# Reviewing an antibody Fv against an ArsR family regulator

The site on this ArsR family transcriptional regulator from Nitrososphaerota posed a mixed chemical problem. A largely hydrophobic helical face lay between a loop carrying an arginine and the short tail of the chain, so a binder had to cover nonpolar surface while accommodating charges and exposed backbone. None of these binders was made or assayed, and all structures and binding effects are predictions.

Target sequence: MSANHGQLVFTRFNHTEIAILTLLVKKSLHVRALRRELADNGAVSKHLKHLEELDLIKREKIKGRIINILTPKGRQVAKTFKILVV

Starting Fv: VH: QVQLVQSGAEVKKPGSSVKVSCKASGYTFKNHLTHWVRQAPGQGLEWIGYIYALINSVEYNQKFKDKATITADESTNTAYMELSSLRSEDTAVYYCARLDLDVAYWGQGTLVTVSS VL: DIQMTQSPSTLSASVGDRVTITCSASSSKGPLHWYQQKPGKAPKLLIYTASNLASGVPARFSGSGSGTEFTLTISSLQPDDFATYYCHQKGIYSSTFGQGTKVEVK

Predicted starting complex, target first:
Amino acid sequence: MSANHGQLVFTRFNHTEIAILTLLVKKSLHVRALRRELADNGAVSKHLKHLEELDLIKREKIKGRIINILTPKGRQVAKTFKILVV
Amino acid sequence: QVQLVQSGAEVKKPGSSVKVSCKASGYTFKNHLTHWVRQAPGQGLEWIGYIYALINSVEYNQKFKDKATITADESTNTAYMELSSLRSEDTAVYYCARLDLDVAYWGQGTLVTVSS
Amino acid sequence: DIQMTQSPSTLSASVGDRVTITCSASSSKGPLHWYQQKPGKAPKLLIYTASNLASGVPARFSGSGSGTEFTLTISSLQPDDFATYYCHQKGIYSSTFGQGTKVEVK
Repeated sequence: MSANHGQLVFTRFNHTEIAILTLLVKKSLHVRALRRELADNGAVSKHLKHLEELDLIKREKIKGRIINILTPKGRQVAKTFKILVV
Repeated sequence: QVQLVQSGAEVKKPGSSVKVSCKASGYTFKNHLTHWVRQAPGQGLEWIGYIYALINSVEYNQKFKDKATITADESTNTAYMELSSLRSEDTAVYYCARLDLDVAYWGQGTLVTVSS
Repeated sequence: DIQMTQSPSTLSASVGDRVTITCSASSSKGPLHWYQQKPGKAPKLLIYTASNLASGVPARFSGSGSGTEFTLTISSLQPDDFATYYCHQKGIYSSTFGQGTKVEVK
């Protein structure tokens, strides 16, 4: 999408979304594990949907559970923001 | 091999605008933040903002939110910064930079002079 | 809205001196870095994440500190070290440079 020719609202992640990406760098996790690790666990499913829409995660059914997995694009974004936050 | 090459110096009148370019080479442009930083003569460094083309994200220093517009063209690996409503206090060297955790790459700087 | 204050603003020193520059941040929003800048040149990264020496930087440079208080030290000043030094704090949505410390010949 061209910045000069489209009406594109720029993407801004909140702290919870950055935390989700950071956790998923370490290990692919189902939503229950993510809620256990995060202070704002009531909104985790909304954030996962947003990250999936951006192609930063994909969701796969493994042994009856939905596991959240970083895409290659998601790994690059997580790496970039982890450098900024360290 | 990583290189950031900026457009040449500009002399502008108050009230006009200027667009500075920053062409990246030697790396995958969209995977890294490109920052803009200015330095007025004899003064310190001021962060203006960044663009992250991979996710079309732009962030601005609040001071420059109504002054600067940062864009990029992925097909040419080029970041742009446009400054509007120029005033004499906008006279500065403007840098683009890729600021990774443990390494930094800076453009050569673009002098923008605003005078009557 | 991070404010970064360096001390001193200007420092006169001789070759061989131990030089200490401090950086105080109003809050901690990200890792702290140190840059060197010579007139007419772009800044050069010296120290990243408070205490790590960037590649190619002489060992006489060191950094320390955490939270909101940081120090850059040059153990024995060399002629090449007369320059202006900036601390820099980056967050996800913010980035702030200190006002700079000019190290000049006594």

Residues are numbered sequentially along each chain, not by an antibody scheme. Initially, heavy-chain CDR-H2 lay against target Lys73 to Phe81 and reached the loop at Thr11 to Phe13, while the light chain met that loop, Ile18, and Leu84 to Val86. Each variant was made from and compared with the baseline, the best design up to that point.

## Light-chain I92L

With I92L in CDR-L3, computed binding stayed about level, and the baseline stood. Leucine kept isoleucine's contacts with target Ile18 and Phe81 but exchanged Val85 for His15, apparently an even trade.

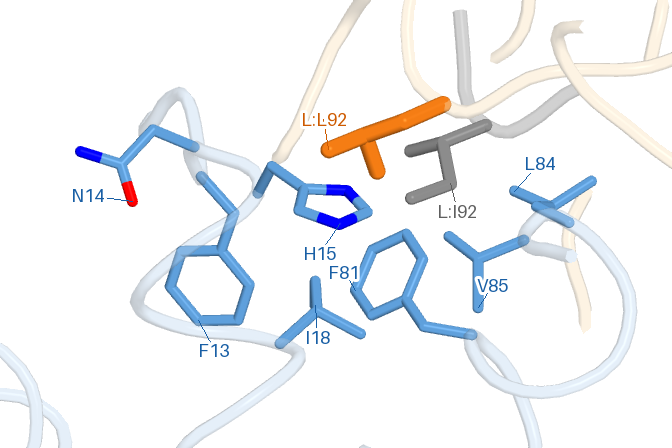
Light-chain I92L, with the old side chain in gray, the new in orange, and target residues including His15, Ile18, Phe81 and Val85 in blue. Only one of the repeated predictions is pictured each time, with dashes for its possible hydrogen bonds; the text follows the consensus of the predictions, so the two can differ.

## Heavy-chain Y52N

Y52N in CDR-H2 ranked far worse and was dropped. Tyrosine had rested on target Val77, Thr80 and Phe81 and hydrogen-bonded to Thr80. The variant could not be placed reliably on the target, suggesting that small, polar asparagine could not substitute for the ring.

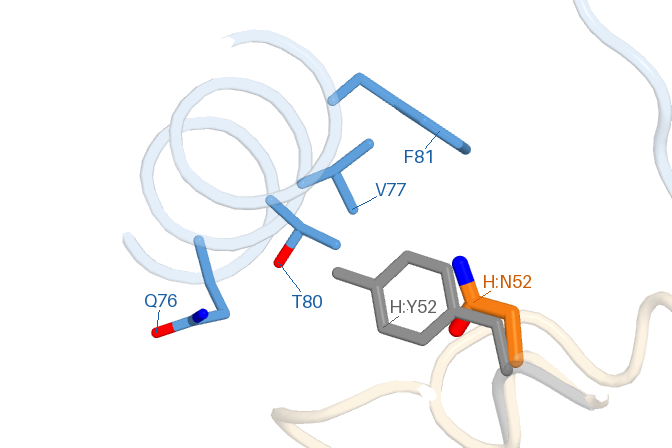
Heavy-chain Y52N, laid onto the baseline pose, beside target Val77, Thr80 and Phe81.

## Heavy-chain N31T and Y52R

Pairing N31T in CDR-H1 with Y52R gave a far poorer predicted binder, which was discarded. Asn31 had contacted target Gln76, but the variant had no trustworthy binding geometry. A charge facing target Val77 and Phe81 was a plausible cause, although N31T may have contributed.

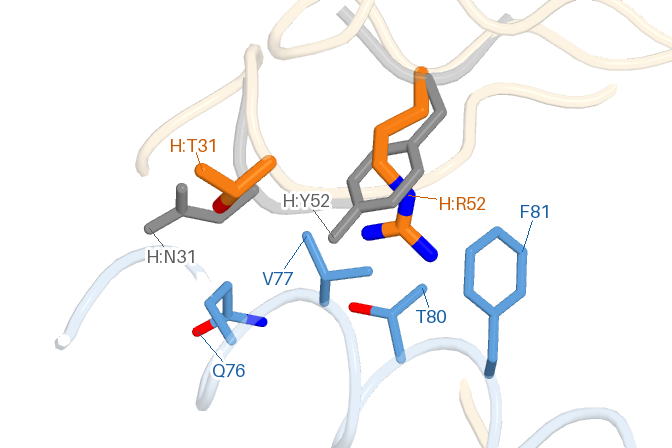
Heavy-chain N31T and Y52R, laid onto the baseline pose, near target Gln76, Val77 and Phe81.

## Light-chain G30Y and P31R

G30Y with P31R in CDR-L1 outperformed the starting design in silico and became the baseline. Pro31 had lain against target Leu84, Val85 and Val86. Arg31 instead contacted Ile83 and hydrogen-bonded to the backbone of Lys82, Ile83 and Val85, fitting chemistry for a helix end, where carbonyls lack partners. Tyr30, like glycine, only grazed the target, while light-chain Ile92 gained contact with Leu84. Arginine seemed the likelier contributor, but neither replacement was tried alone.

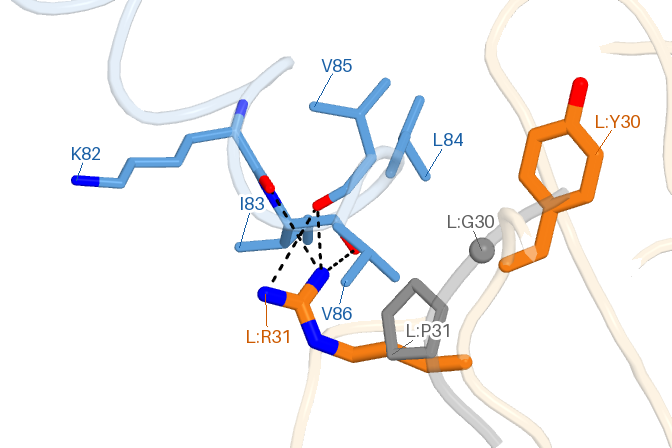
Light-chain G30Y and P31R beside target Lys82 through Val86.

## Heavy-chain Y52W and light-chain Y93H

Computed binding went down sharply with Y52W plus Y93H, and neither was kept. Trp52 still met target Val77, Thr80 and Phe81 but lacked the hydrogen bond, and heavy-chain Ile55 lost Val77 and Phe81, perhaps displaced by the larger ring. In CDR-L3, His93 gave up tyrosine's packing on target Arg12 and His15 and its bond to the Phe13 backbone. Either replacement could have been responsible.

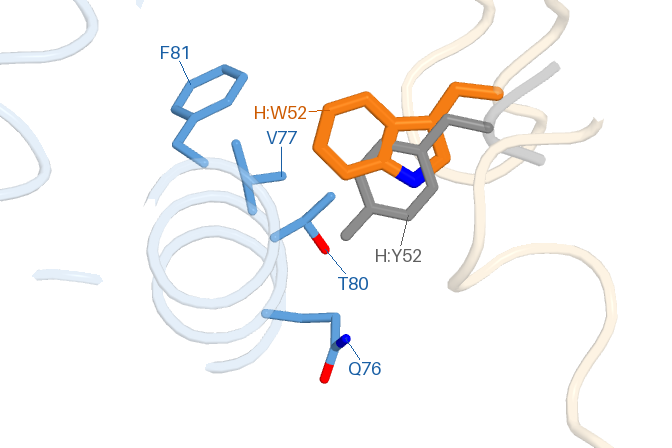
Heavy-chain Y52W against target Val77, Thr80 and Phe81.

## Heavy-chain N56G and S57Y

The CDR-H2 pair N56G and S57Y ranked about even with the baseline and was not adopted. Position 56 remained marginal, while Tyr57 traded serine's hydrogen bond to the target Thr11 backbone for packing on Arg12. Heavy-chain Tyr52 gained a bond to the Gln76 backbone, but heavy-chain Glu59 lost its Arg12 packing and light-chain Arg31 its Lys82 bond, so the changes may have cancelled.

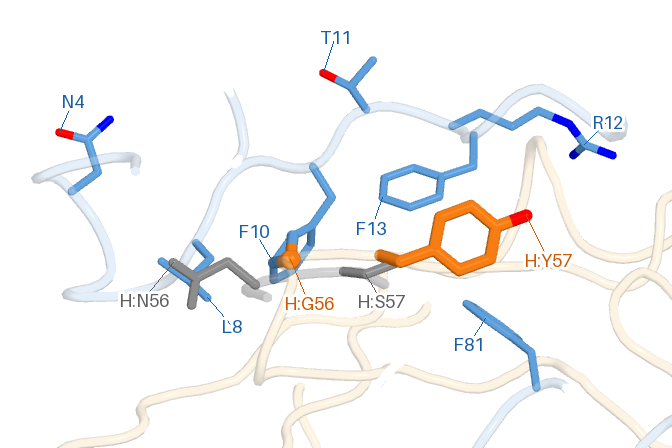
Heavy-chain N56G and S57Y near target Phe10, Thr11 and Arg12.

## Heavy-chain Y52F

Y52F made a better predicted binder and was carried forward. Phenylalanine preserved the packing on target Val77, Thr80 and Phe81 without the Thr80 hydrogen bond, and light-chain Tyr93 gained a bond to the Asn14 backbone. The hydroxyl was evidently dispensable, perhaps because burying it cost more than its bond returned.

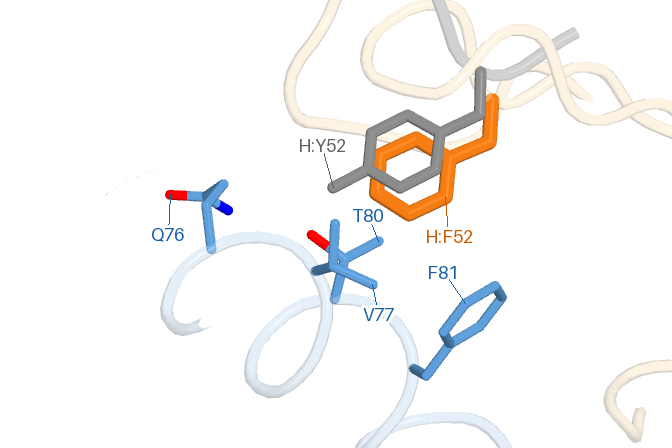
Heavy-chain Y52F against target Val77, Thr80 and Phe81.

## Light-chain I92L

On the new baseline, I92L left computed binding essentially unchanged and was set aside. Leucine moved from target Leu84 and Val85 toward Asn14 and His15, retaining Ile18 and Phe81. Added contacts, heavy-chain Tyr50 with target Phe81 and heavy-chain Val58 with Phe10, brought no evident benefit.

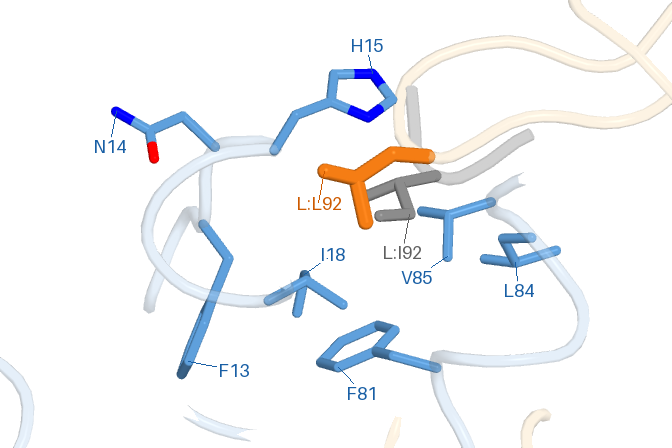
Light-chain I92L among target Asn14, His15, Ile18, Leu84 and Val85.

## Heavy-chain Y50I and I51H

Together, Y50I and I51H in CDR-H2 underperformed heavily in silico and were rejected. Tyr50 had only brushed target Phe81 and Leu84, and neither new residue made steady contact. The pose shifted, separating heavy-chain Ile55 from Phe81 and light-chain Ile92 from Val85, and breaking the bond from light-chain Arg31 to Ile83. One or both original residues may have supported the loop's shape.

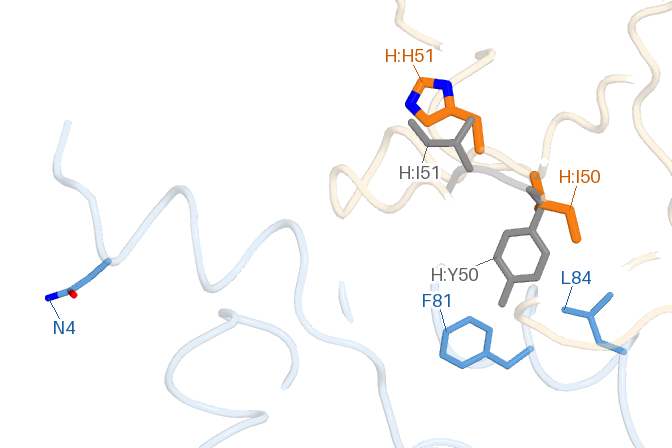
Heavy-chain Y50I and I51H, with target Phe81 and Leu84.

## Heavy-chain S57Y

Computed binding went up with S57Y alone, which joined the baseline. In place of serine's bond to the target Thr11 backbone, the ring packed against Phe10, Arg12, Phe13 and Phe81, although light-chain Tyr93 lost its Asn14 bond. Spanning loop and helix probably helped. In the earlier variant, with Gly56 and Tyr52 nearby, this tyrosine had packed only on Arg12, so its value seemed to depend on context.

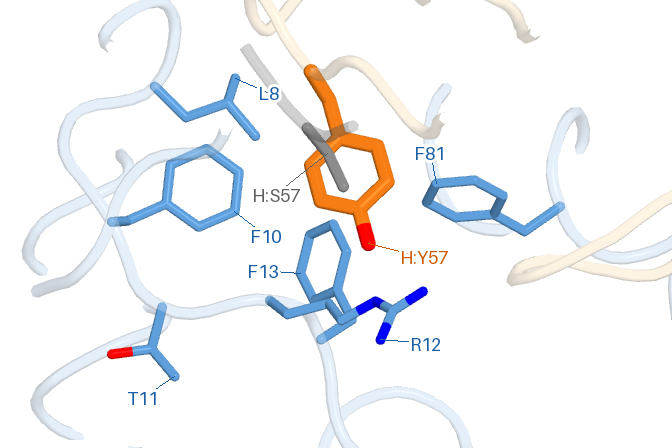
Heavy-chain S57Y among target Phe10, Arg12, Phe13 and Phe81.

## Heavy-chain Y57W and L101R

The variant combining Y57W with L101R in CDR-H3 ranked worse and went no further. Trp57 kept most of tyrosine's contacts, swapping target Phe10 for Thr11, whereas Arg101 lost leucine's hydrophobic packing on Ile83. Heavy-chain Glu59 also lost its Arg12 packing, and light-chain Arg31 its Lys82 bond. The cost could not be assigned to one replacement.

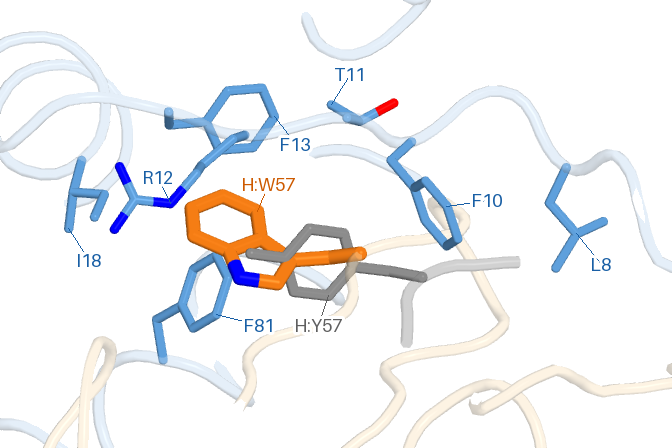
Heavy-chain Y57W beside target Thr11, Arg12, Phe13 and Phe81.

## Heavy-chain V58T

V58T in CDR-H2 performed much like the baseline in silico and was not retained. Neither valine nor the similarly shaped, more polar threonine touched the target consistently.

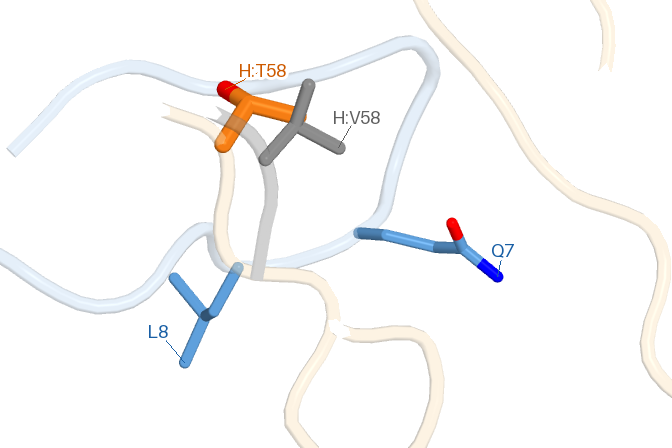
Heavy-chain V58T, with target Gln7 and Leu8.

## Light-chain Y93L

Y93L yielded a poorer predicted binder, so tyrosine stayed. It had packed on target Arg12, Phe13 and His15 and bonded to the Phe13 backbone. Leucine merely skimmed Arg12 and Phe13, and heavy-chain Tyr57 lost Phe10. As with histidine earlier, the shorter side chain apparently could not reach far enough along the loop.

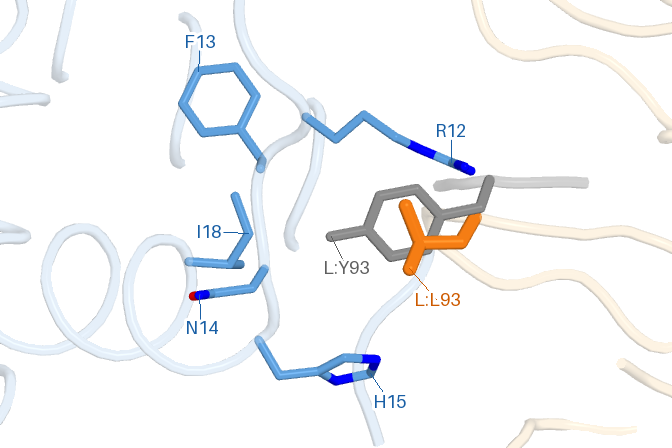
Light-chain Y93L beside target Arg12, Phe13 and His15.

## Heavy-chain V58T and light-chain I92L

Combined, V58T and I92L ranked better, and both entered the baseline. Thr58 still made no steady contact. Leu92 left target Leu84 and Val85 for Phe13, Asn14 and His15 while holding Ile18 and Phe81, and heavy-chain Leu101 lost Ile83. Closer engagement of the loop may have helped, but each replacement had been neutral alone, and I92L was never tried singly with heavy-chain Tyr57 present. The source of the gain remained uncertain.

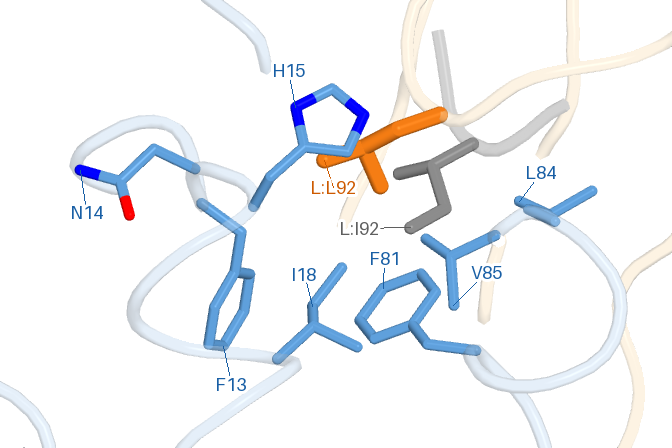
Light-chain I92L among target Phe13, Asn14, His15, Ile18 and Phe81.

## Heavy-chain N56G

N56G hardly moved computed binding, and the baseline was unchanged. Asparagine had no lasting contact here and glycine only grazed target Asn4, so little was at stake at the interface.

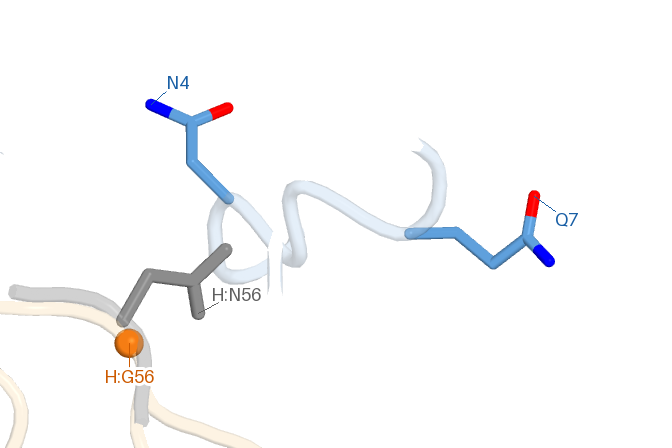
Heavy-chain N56G near target Asn4 and Gln7.

## Heavy-chain I55R

I55R in CDR-H2 sent computed binding steeply down and was discarded. Isoleucine had nestled among target Phe13, Lys73, Val77 and Phe81, whereas the variant had no dependable pose. A long, positively charged side chain probably suited neither this hydrophobic patch nor the adjacent lysine.

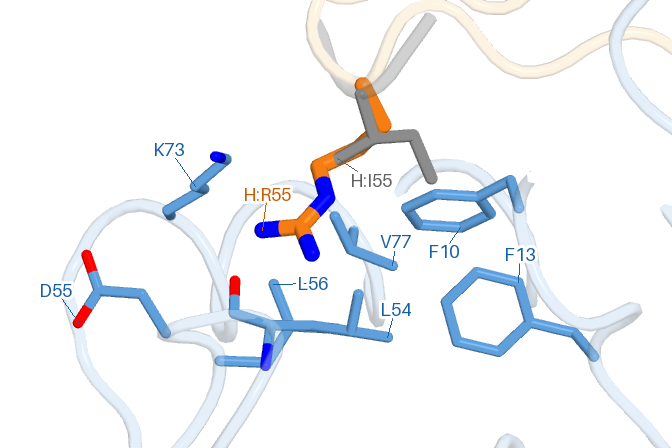
Heavy-chain I55R, laid onto the baseline pose, near target Phe13, Lys73 and Val77.

## Heavy-chain L33I and light-chain G91K

With L33I in CDR-H1 and G91K in CDR-L3, the variant ranked about the same, and neither was adopted. Ile33 added target Phe81 to leucine's contacts with Thr80 and Leu84, while Lys91, like glycine, scarcely reached Leu84. Light-chain Leu92 gained a backbone bond to Leu84, perhaps offset by heavy-chain Tyr50 losing Phe81 and light-chain Arg31 losing Lys82.

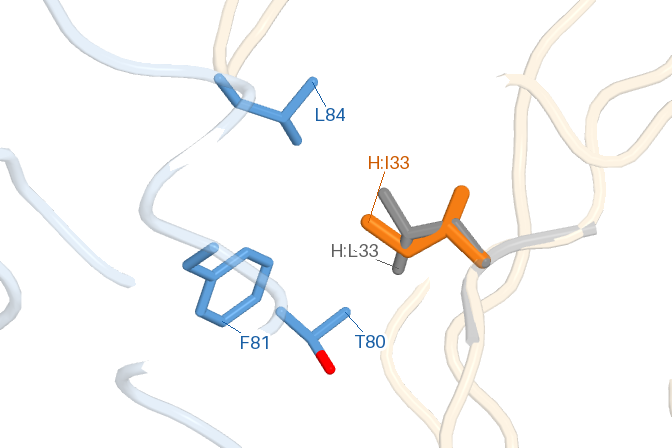
Heavy-chain L33I against target Thr80, Phe81 and Leu84.

## The resulting design

The best design carried heavy-chain Y52F, S57Y and V58T with light-chain G30Y, P31R and I92L. It was a far better predicted binder than the starting Fv, with a confidently modelled interface.

Final Fv: VH: QVQLVQSGAEVKKPGSSVKVSCKASGYTFKNHLTHWVRQAPGQGLEWIGYIFALINYTEYNQKFKDKATITADESTNTAYMELSSLRSEDTAVYYCARLDLDVAYWGQGTLVTVSS VL: DIQMTQSPSTLSASVGDRVTITCSASSSKYRLHWYQQKPGKAPKLLIYTASNLASGVPARFSGSGSGTEFTLTISSLQPDDFATYYCHQKGLYSSTFGQGTKVEVK

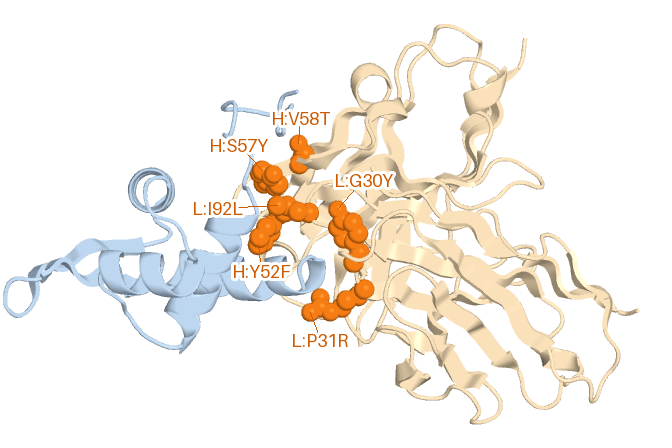
The final complex, with the target in pale blue, the binder in pale orange, and side chains that differ from the start as orange spheres.

## What the target wants from a binder

The predictions favored hydrophobic cover over target Val77, Thr80 and Phe81, supplied by phenylalanine at heavy-chain 52 and aliphatic isoleucine at 55. They favored tyrosines at heavy-chain 57 and light-chain 93 along target Arg12 and Phe13, both bonded to the Phe13 backbone in the final model, where heavy-chain Glu59 also formed a salt bridge with Arg12. Light-chain 92 suited a branched hydrophobe against Ile18 and Phe81. At the target's helix end, the preferred designs offered backbone hydrogen bonds from light-chain Arg31, though always accompanied by Tyr30.

The predictions argued against small polar or charged residues at heavy-chain 52, arginine at heavy-chain 55, and shorter side chains at light-chain 93. Tryptophan at heavy-chain 52 or 57, arginine at 101, and changes at 50 and 51 appeared only in paired variants that ranked worse, so they warranted caution without individual blame. Heavy-chain 56 and 58 were tolerant of the replacements tried, and a replacement that was neutral on one baseline could merit another look once its neighbors had changed.